Mutating a minibinder against a bacterial ferredoxin

The starting design is a 66-residue minibinder with three helices, the first two of which lie against its target, a bacterial ferredoxin.

Target sequence: MALKVKVDRELCIGAASCVAVAPNTFELDSEGKAVVKKKDGSVEPTSNFVAYTDINDTEENILNSAKSCPVNAIIIVEVDDAGNEIRQVWPS

Starting design: MSKEELFEPEARAFAAILELIREGKVSEEGLEKFLTAERKNFEKRGLDMDFYERAREELLEAFRNN

Backbone model:
């Protein structure tokens, strides 16, 4: 199963619960919004999906962080071998 | 509605983190980052700092006891 995650910047209120749960996956940017941290030390500064293979965190921890978001700004999808979305894992 | 509506998302975030602490799913680093960010948010928005301090103590107590 291949997964990708994003932060919807329009929904994100900066509640920081995702950083509390998954500090290896998320940090707050200069605007106080969550962004996804990548293994290469960069961040995804927009609402683009980041593949789990680029994230130094567990599937369980990323899901728990998404569930902790009070406005459901964190979206997790399952993708096929070509990278196309086949279902939304969270919000369910 | 109640006055909790002014910071309802923050109250939900604190409740979610408390539950996750009790499940052993929040690191010390994660908790400190959360509390630092929420303190700044409460100060910036003029929210109820007594609520923040009580909620902070509740989270720290739960973390120490887990």
């Amino acid at each position: 199963m291949a997964l990708k995650v994003k932060v919807d910047r329009e929904l994100c209120i900066g509640a920081a619960s995702c950083v509390a749960v998954a500090p290896n996956t998320f940090e707050l940017d200069s605007e106080g919004k969550a962004v996804v941290k990548k293994k290469d030390g960069s961040v995804e500064p927009t609402s683009n999906f980041v593949a789990y293979t680029d994230i130094n965190d567990t599937e369980e921890n990323i899901l728990n962080s998404a569930k902790s978001c009070p406005v459901n700004a964190i979206i997790i999808v399952e993708v096929d071998d070509a990278g196309n979305e086949i279902r939304q894992v969270w919000p369910s | 509605m109640s006055k909790e509506e002014l910071f309802e998302p923050e109250a939900r975030a604190f409740a979610a983190i408390l539950e996750l602490i009790r499940e052993g799913k929040v690191s010390e680093e994660g908790l400190e980052k959360f509390l630092t960010a929420e303190r700044k948010n409460f100060e910036k928005r003029g929210l109820d700092m007594d609520f923040y301090e009580r909620a902070r103590e509740e989270l720290l107590e739960a973390f120490r006891n887990n």

On binder helix 1, Pro9, Arg12 and Ala13 gather around target Pro70, Ala16 meets target Ser68, and Ile17 rests on target Ser17 and Ala20. From helix 2, Phe34 covers target Ala16, Ser17 and Ala20, while Lys33 lies against target Val19. In the loop between the helices, Lys25 forms a salt bridge with target Glu60. All structures here are computed, and every verdict on binding is a prediction drawn from a modeled interface, not a measurement.

Binder Leu20, in helix 1, grazes target Val21, Asn64 and Ser68, while Glu43, in helix 2, has no lasting target contact. What do L20F and E43K do together?

Result: Computed binding goes up sharply, and both mutations are kept. Phe20 settles against the residues that leucine only brushed, whereas Lys43 stays out of the interface. The larger ring probably fills spare room, though neither mutation is tested alone.

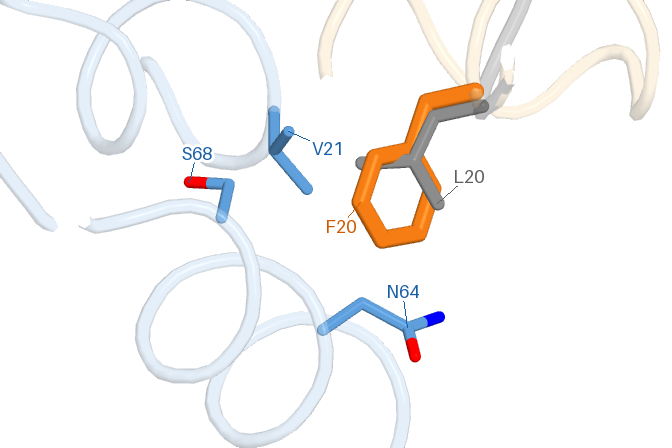
L20F beside target Val21, Asn64 and Ser68, with the old side chain gray, the new one orange and target residues blue. Only one of the repeated predictions is pictured each time, with dashes for its possible hydrogen bonds; the text counts only contacts that most of the models share.

Binder Ile17 lies on target Ser17 and Ala20, and Glu29, in helix 2, leans on target Pro23. How does a mutant with I17N and E29Y compare with the best design so far?

Result: It is predicted to bind far worse and is dropped. The model cannot place it reliably on the target. Polar asparagine may suit a nonpolar contact poorly, but the bulky tyrosine could also be responsible.

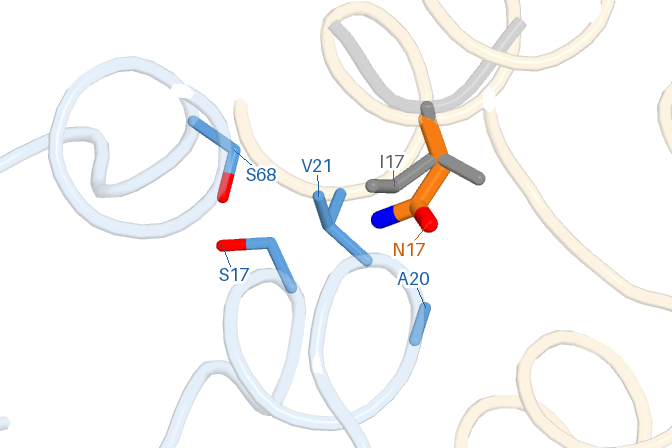
I17N with target Ser17, Ala20, Val21 and Ser68.

Binder Arg12 rests on target Pro70 and donates a hydrogen bond to its backbone. What follows from R12K?

Result: Computed binding goes down, so arginine stays. Lys12 keeps the charge and the contact with Pro70 but loses the hydrogen bond, perhaps because its shorter side chain reaches the carbonyl less easily.

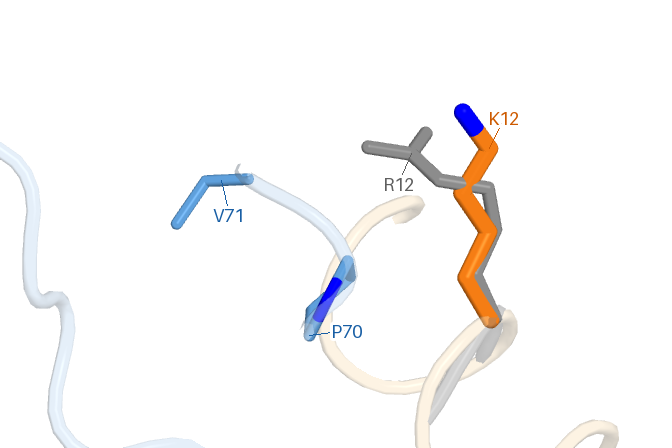
R12K with target Pro70 and Val71.

Binder Ala13 also sits against target Pro70. How does the design respond to A13S?

Result: By the model, this mutant is much less likely to bind, and it is discarded. Ser13 still meets Pro70, so the contacts do not explain the drop. One possibility is the cost of burying a hydroxyl without a partner.

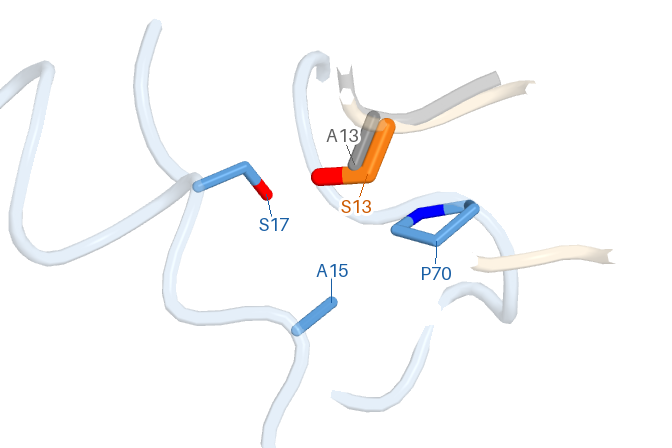
A13S with target Ala15, Ser17 and Pro70.

Val26, in the binder's loop, makes only glancing contact with target Ala20. What is the effect of V26M?

Result: Computed binding falls steeply, and valine is retained. Met26 presses on target Ala20, and binder Asn41 gains a hydrogen bond to the backbone of target Gly14. However, binder Ile17, Phe20 and Glu29 lose touch with target Ala20, Ser68 and Pro23, respectively. The longer side chain seems to gain its contact at their expense.

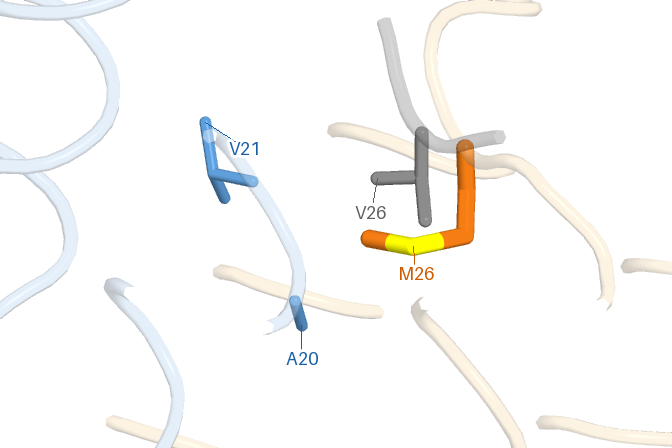
V26M with target Ala20 and Val21.

Arg45, in binder helix 2, just reaches target Ile13. How does R45K fare?

Result: The mutant is predicted to bind better and becomes the best design so far. Lys45 donates a hydrogen bond to the backbone of Ile13, which plausibly accounts for the gain. The same exchange removed a hydrogen bond at binder position 12, so its value appears to depend on local geometry.

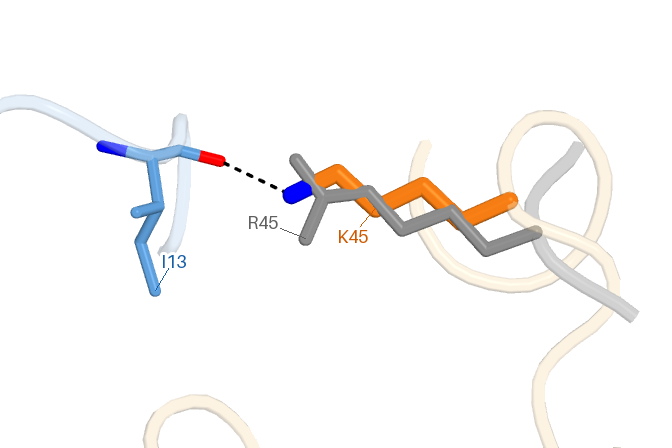
R45K with target Ile13.

The ring of binder Phe34 covers target Ala16, Ser17 and Ala20. What happens with F34S?

Result: Computed binding is about level, and phenylalanine stays. Ser34 touches target Ala20 and hydrogen-bonds to the backbone of target Ala16. Binder Val26 and Ala37 now rest on target Ala20 and Leu28, while binder Glu29 and Lys33 leave target Pro23 and Val19. The gains may offset the losses.

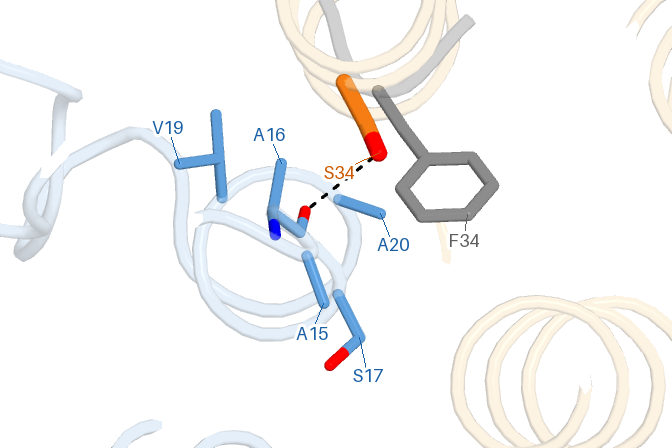
F34S with target Ala15, Ala16, Ser17, Val19 and Ala20.

Pro9, in binder helix 1, sits against target Ile13, Pro70 and Val71. What does P9L do?

Result: Computed binding goes up, and the mutation is carried forward. Leu9 meets the same nonpolar patch. Binder Leu6 and Glu10 now reach target Ile13 and Ala15, and binder Asn41 hydrogen-bonds to the backbone of target Gly14. Leucine suits a helix better than proline and may reseat this end of the binder, apparently enough to make up for binder Arg12 losing both its hydrogen bond and its packing with target Pro70.

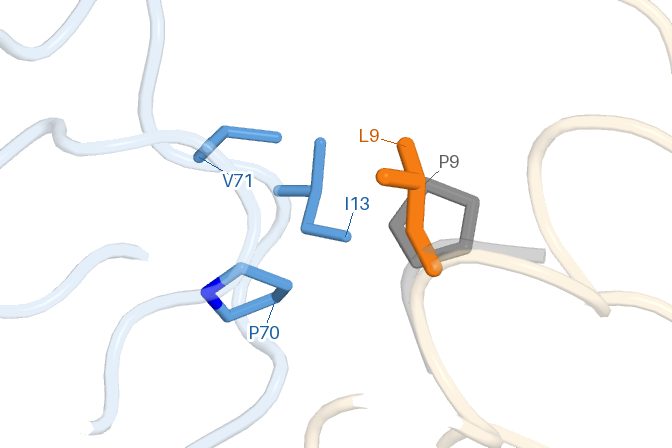
P9L with target Ile13, Pro70 and Val71.

Binder Ala13 touches target Pro70, and binder Glu29 touches target Pro23. What comes of combining A13R and E29D?

Result: The model finds binding far less likely and gives no dependable arrangement of the complex, so neither mutation is kept. Arginine may be too large for the space beside Pro70. That would fit with A13S in suggesting a tight, nonpolar site, although the role of E29D cannot be separated.

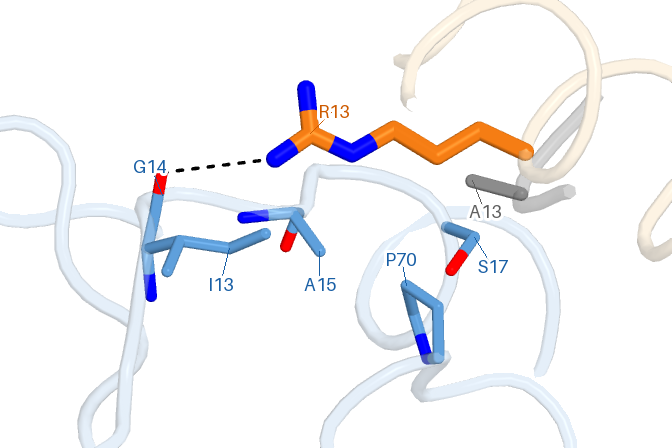
A13R with target Ile13, Gly14, Ala15, Ser17 and Pro70.

Binder Lys25 forms a salt bridge with target Glu60. How does K25N compare with the best design so far?

Result: Predicted binding hardly moves, and lysine remains. Asn25 gives up the bridge and only skims target Val21, Asn61 and Asn64. The charge pair may be worth little, as is common when water competes for both partners.

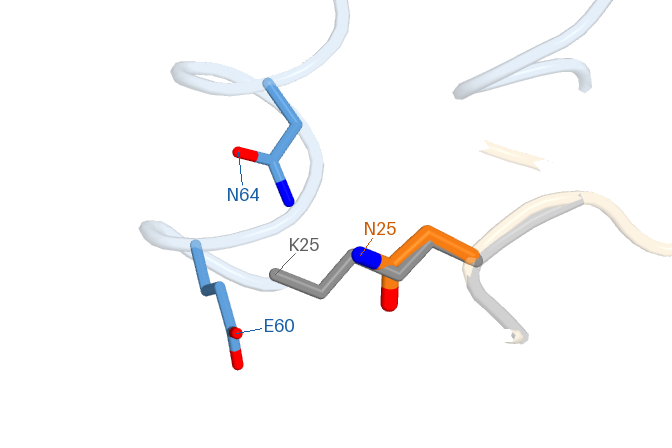
K25N with target Glu60 and Asn64.

K25E reverses the charge of the same binder lysine that pairs with target Glu60. What is the outcome?

Result: Again computed binding is about the same, and the mutation is not adopted. Glu25 now lies near a like charge at no evident cost. With positive, neutral and negative residues faring alike, charge seems to matter little here.

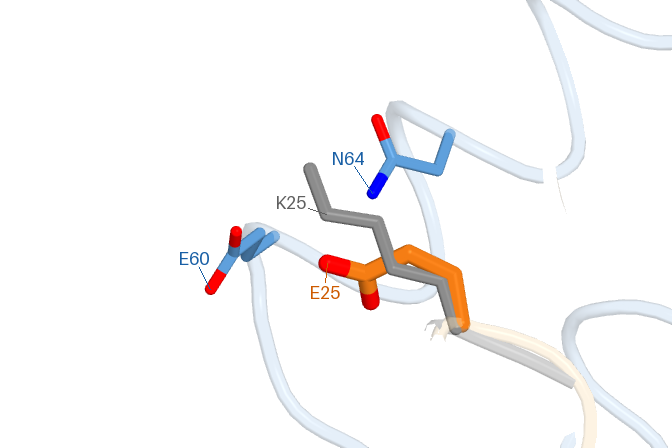
K25E with target Glu60 and Asn64.

Leu31, in binder helix 2, lightly brushes target Ala20. What does L31I bring?

Result: The mutant is predicted to bind about as well, and leucine stays. Ile31 has no persistent target contact, which suggests that the original faint one adds little.

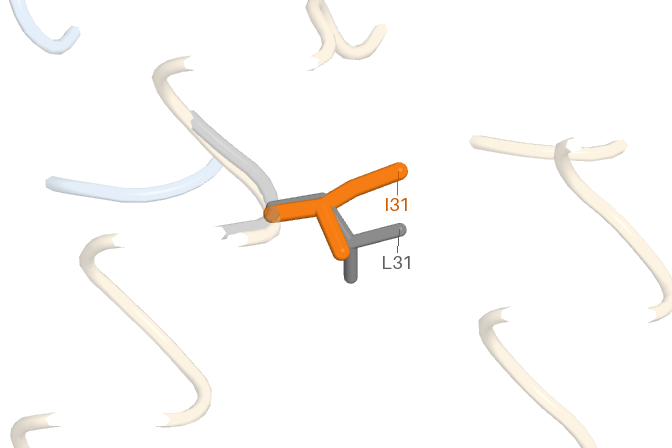
L31I, with no target residue near enough to be drawn.

Binder Ala15, in helix 1, has no regular partner on the target, while Glu38, in helix 2, rests on the target's own Ala15. What do A15E and E38Q do?

Result: Computed binding holds roughly steady, and neither is carried forward. Binder Glu15 remains outside the interface, and Gln38 hydrogen-bonds to the backbone of target Ala15. Trading packing for a hydrogen bond may be an even exchange here.

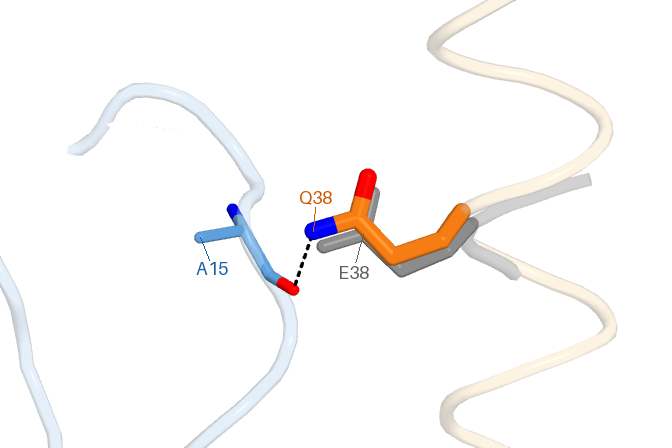
E38Q with target Ala15.

Binder Leu9 covers target Ile13, Pro70 and Val71. Binder Lys33 lies on target Val19, near the like charge of target Lys37. How does a mutant with L9Y and K33E fare?

Result: It is predicted to bind worse and is set aside. Tyr9 and Glu33 keep the same packing partners and the like-charge pairing disappears, but binder Glu29 loses target Pro23. Tyrosine may fit the patch less well than leucine, though either mutation could cause the decline.

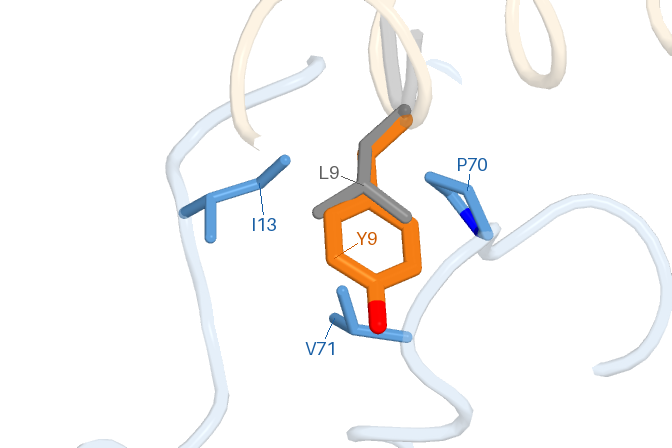
L9Y with target Ile13, Pro70 and Val71.

Back in the binder's loop, Val26 grazes target Ala20. What happens with V26W?

Result: Computed binding goes down a long way, so valine stays. Trp26 lies against target Ala20 and Val21, but binder Lys25 loses its salt bridge and binder Glu29 leaves target Pro23. Other mutants lose each of these contacts without a predicted penalty, so the likelier cause is bulk that disturbs how the binder sits, as with methionine.

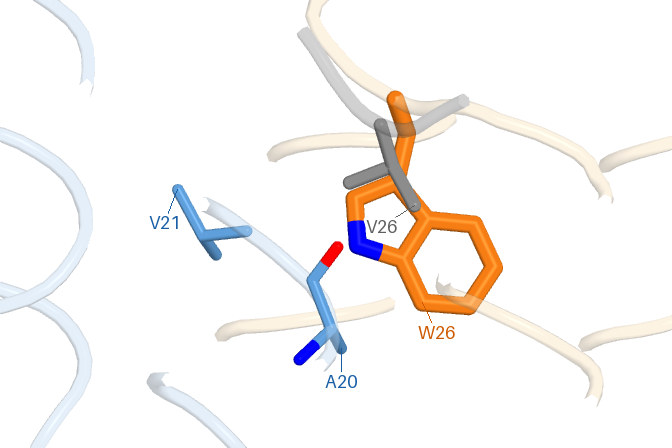
V26W with target Ala20 and Val21.

Binder Leu35, in helix 2, and Phe63, in helix 3, make no sustained contact with the target. What is the effect of L35I with F63I?

Result: By the model, binding is about as likely as before, and the pair is not kept. Neither isoleucine engages the target, which probably explains why so little changes, although binder Glu29 loses its contact with target Pro23.

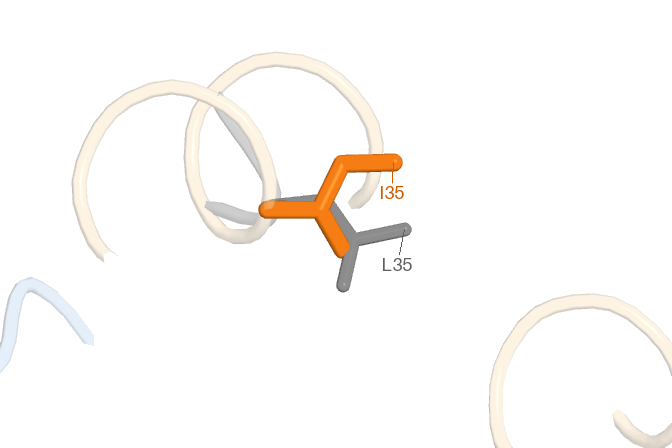
L35I, with no target residue within drawing range.

Binder Glu38 leans on target Ala15. How does E38N compare with the best design so far?

Result: Computed binding is essentially unchanged, and glutamate remains. Like glutamine before it, Asn38 hydrogen-bonds to the backbone of target Ala15, so this position seems to accept several polar side chains.

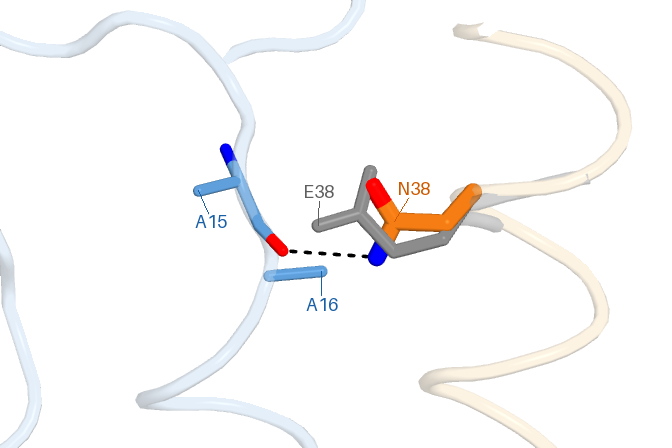
E38N with target Ala15 and Ala16.

The best design overall carries P9L, L20F, E43K and R45K. It is predicted to bind far better than the starting design, and its interface is modeled with confidence.

Final design: MSKEELFELEARAFAAILEFIREGKVSEEGLEKFLTAERKNFKKKGLDMDFYERAREELLEAFRNN

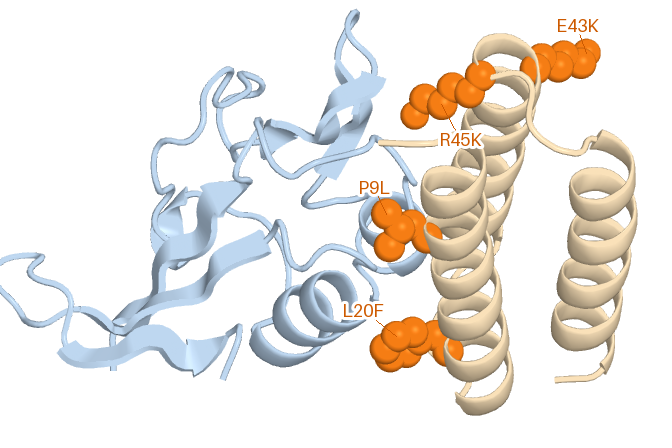
The whole final complex, with the target pale blue, the binder pale orange and the side chains that differ from the start as orange spheres.

Against this ferredoxin, the predictions favor a nonpolar face on binder helix 1, with side chains sized to their sites. That means leucine at position 9 against target Ile13, Pro70 and Val71, and alanine at 13 against target Pro70. It probably also means isoleucine at 17 over target Ser17 and Ala20, and phenylalanine at 20 against target Val21, Asn64 and Ser68, although both positions are changed only in double mutants.

On helix 2, the predictions favor lysine at 45, which hydrogen-bonds to the backbone of target Ile13, next to the bond from binder Asn41 to target Gly14. They leave more freedom at binder positions 25, 34 and 38, where conspicuous contacts can be exchanged with little computed effect.

The model disfavors a polar or large residue at binder position 13 and bulky replacements for Val26. It also prefers arginine to lysine at 12, at least while position 9 is proline. Above all, it favors a new contact only when the rest of the interface still fits around it.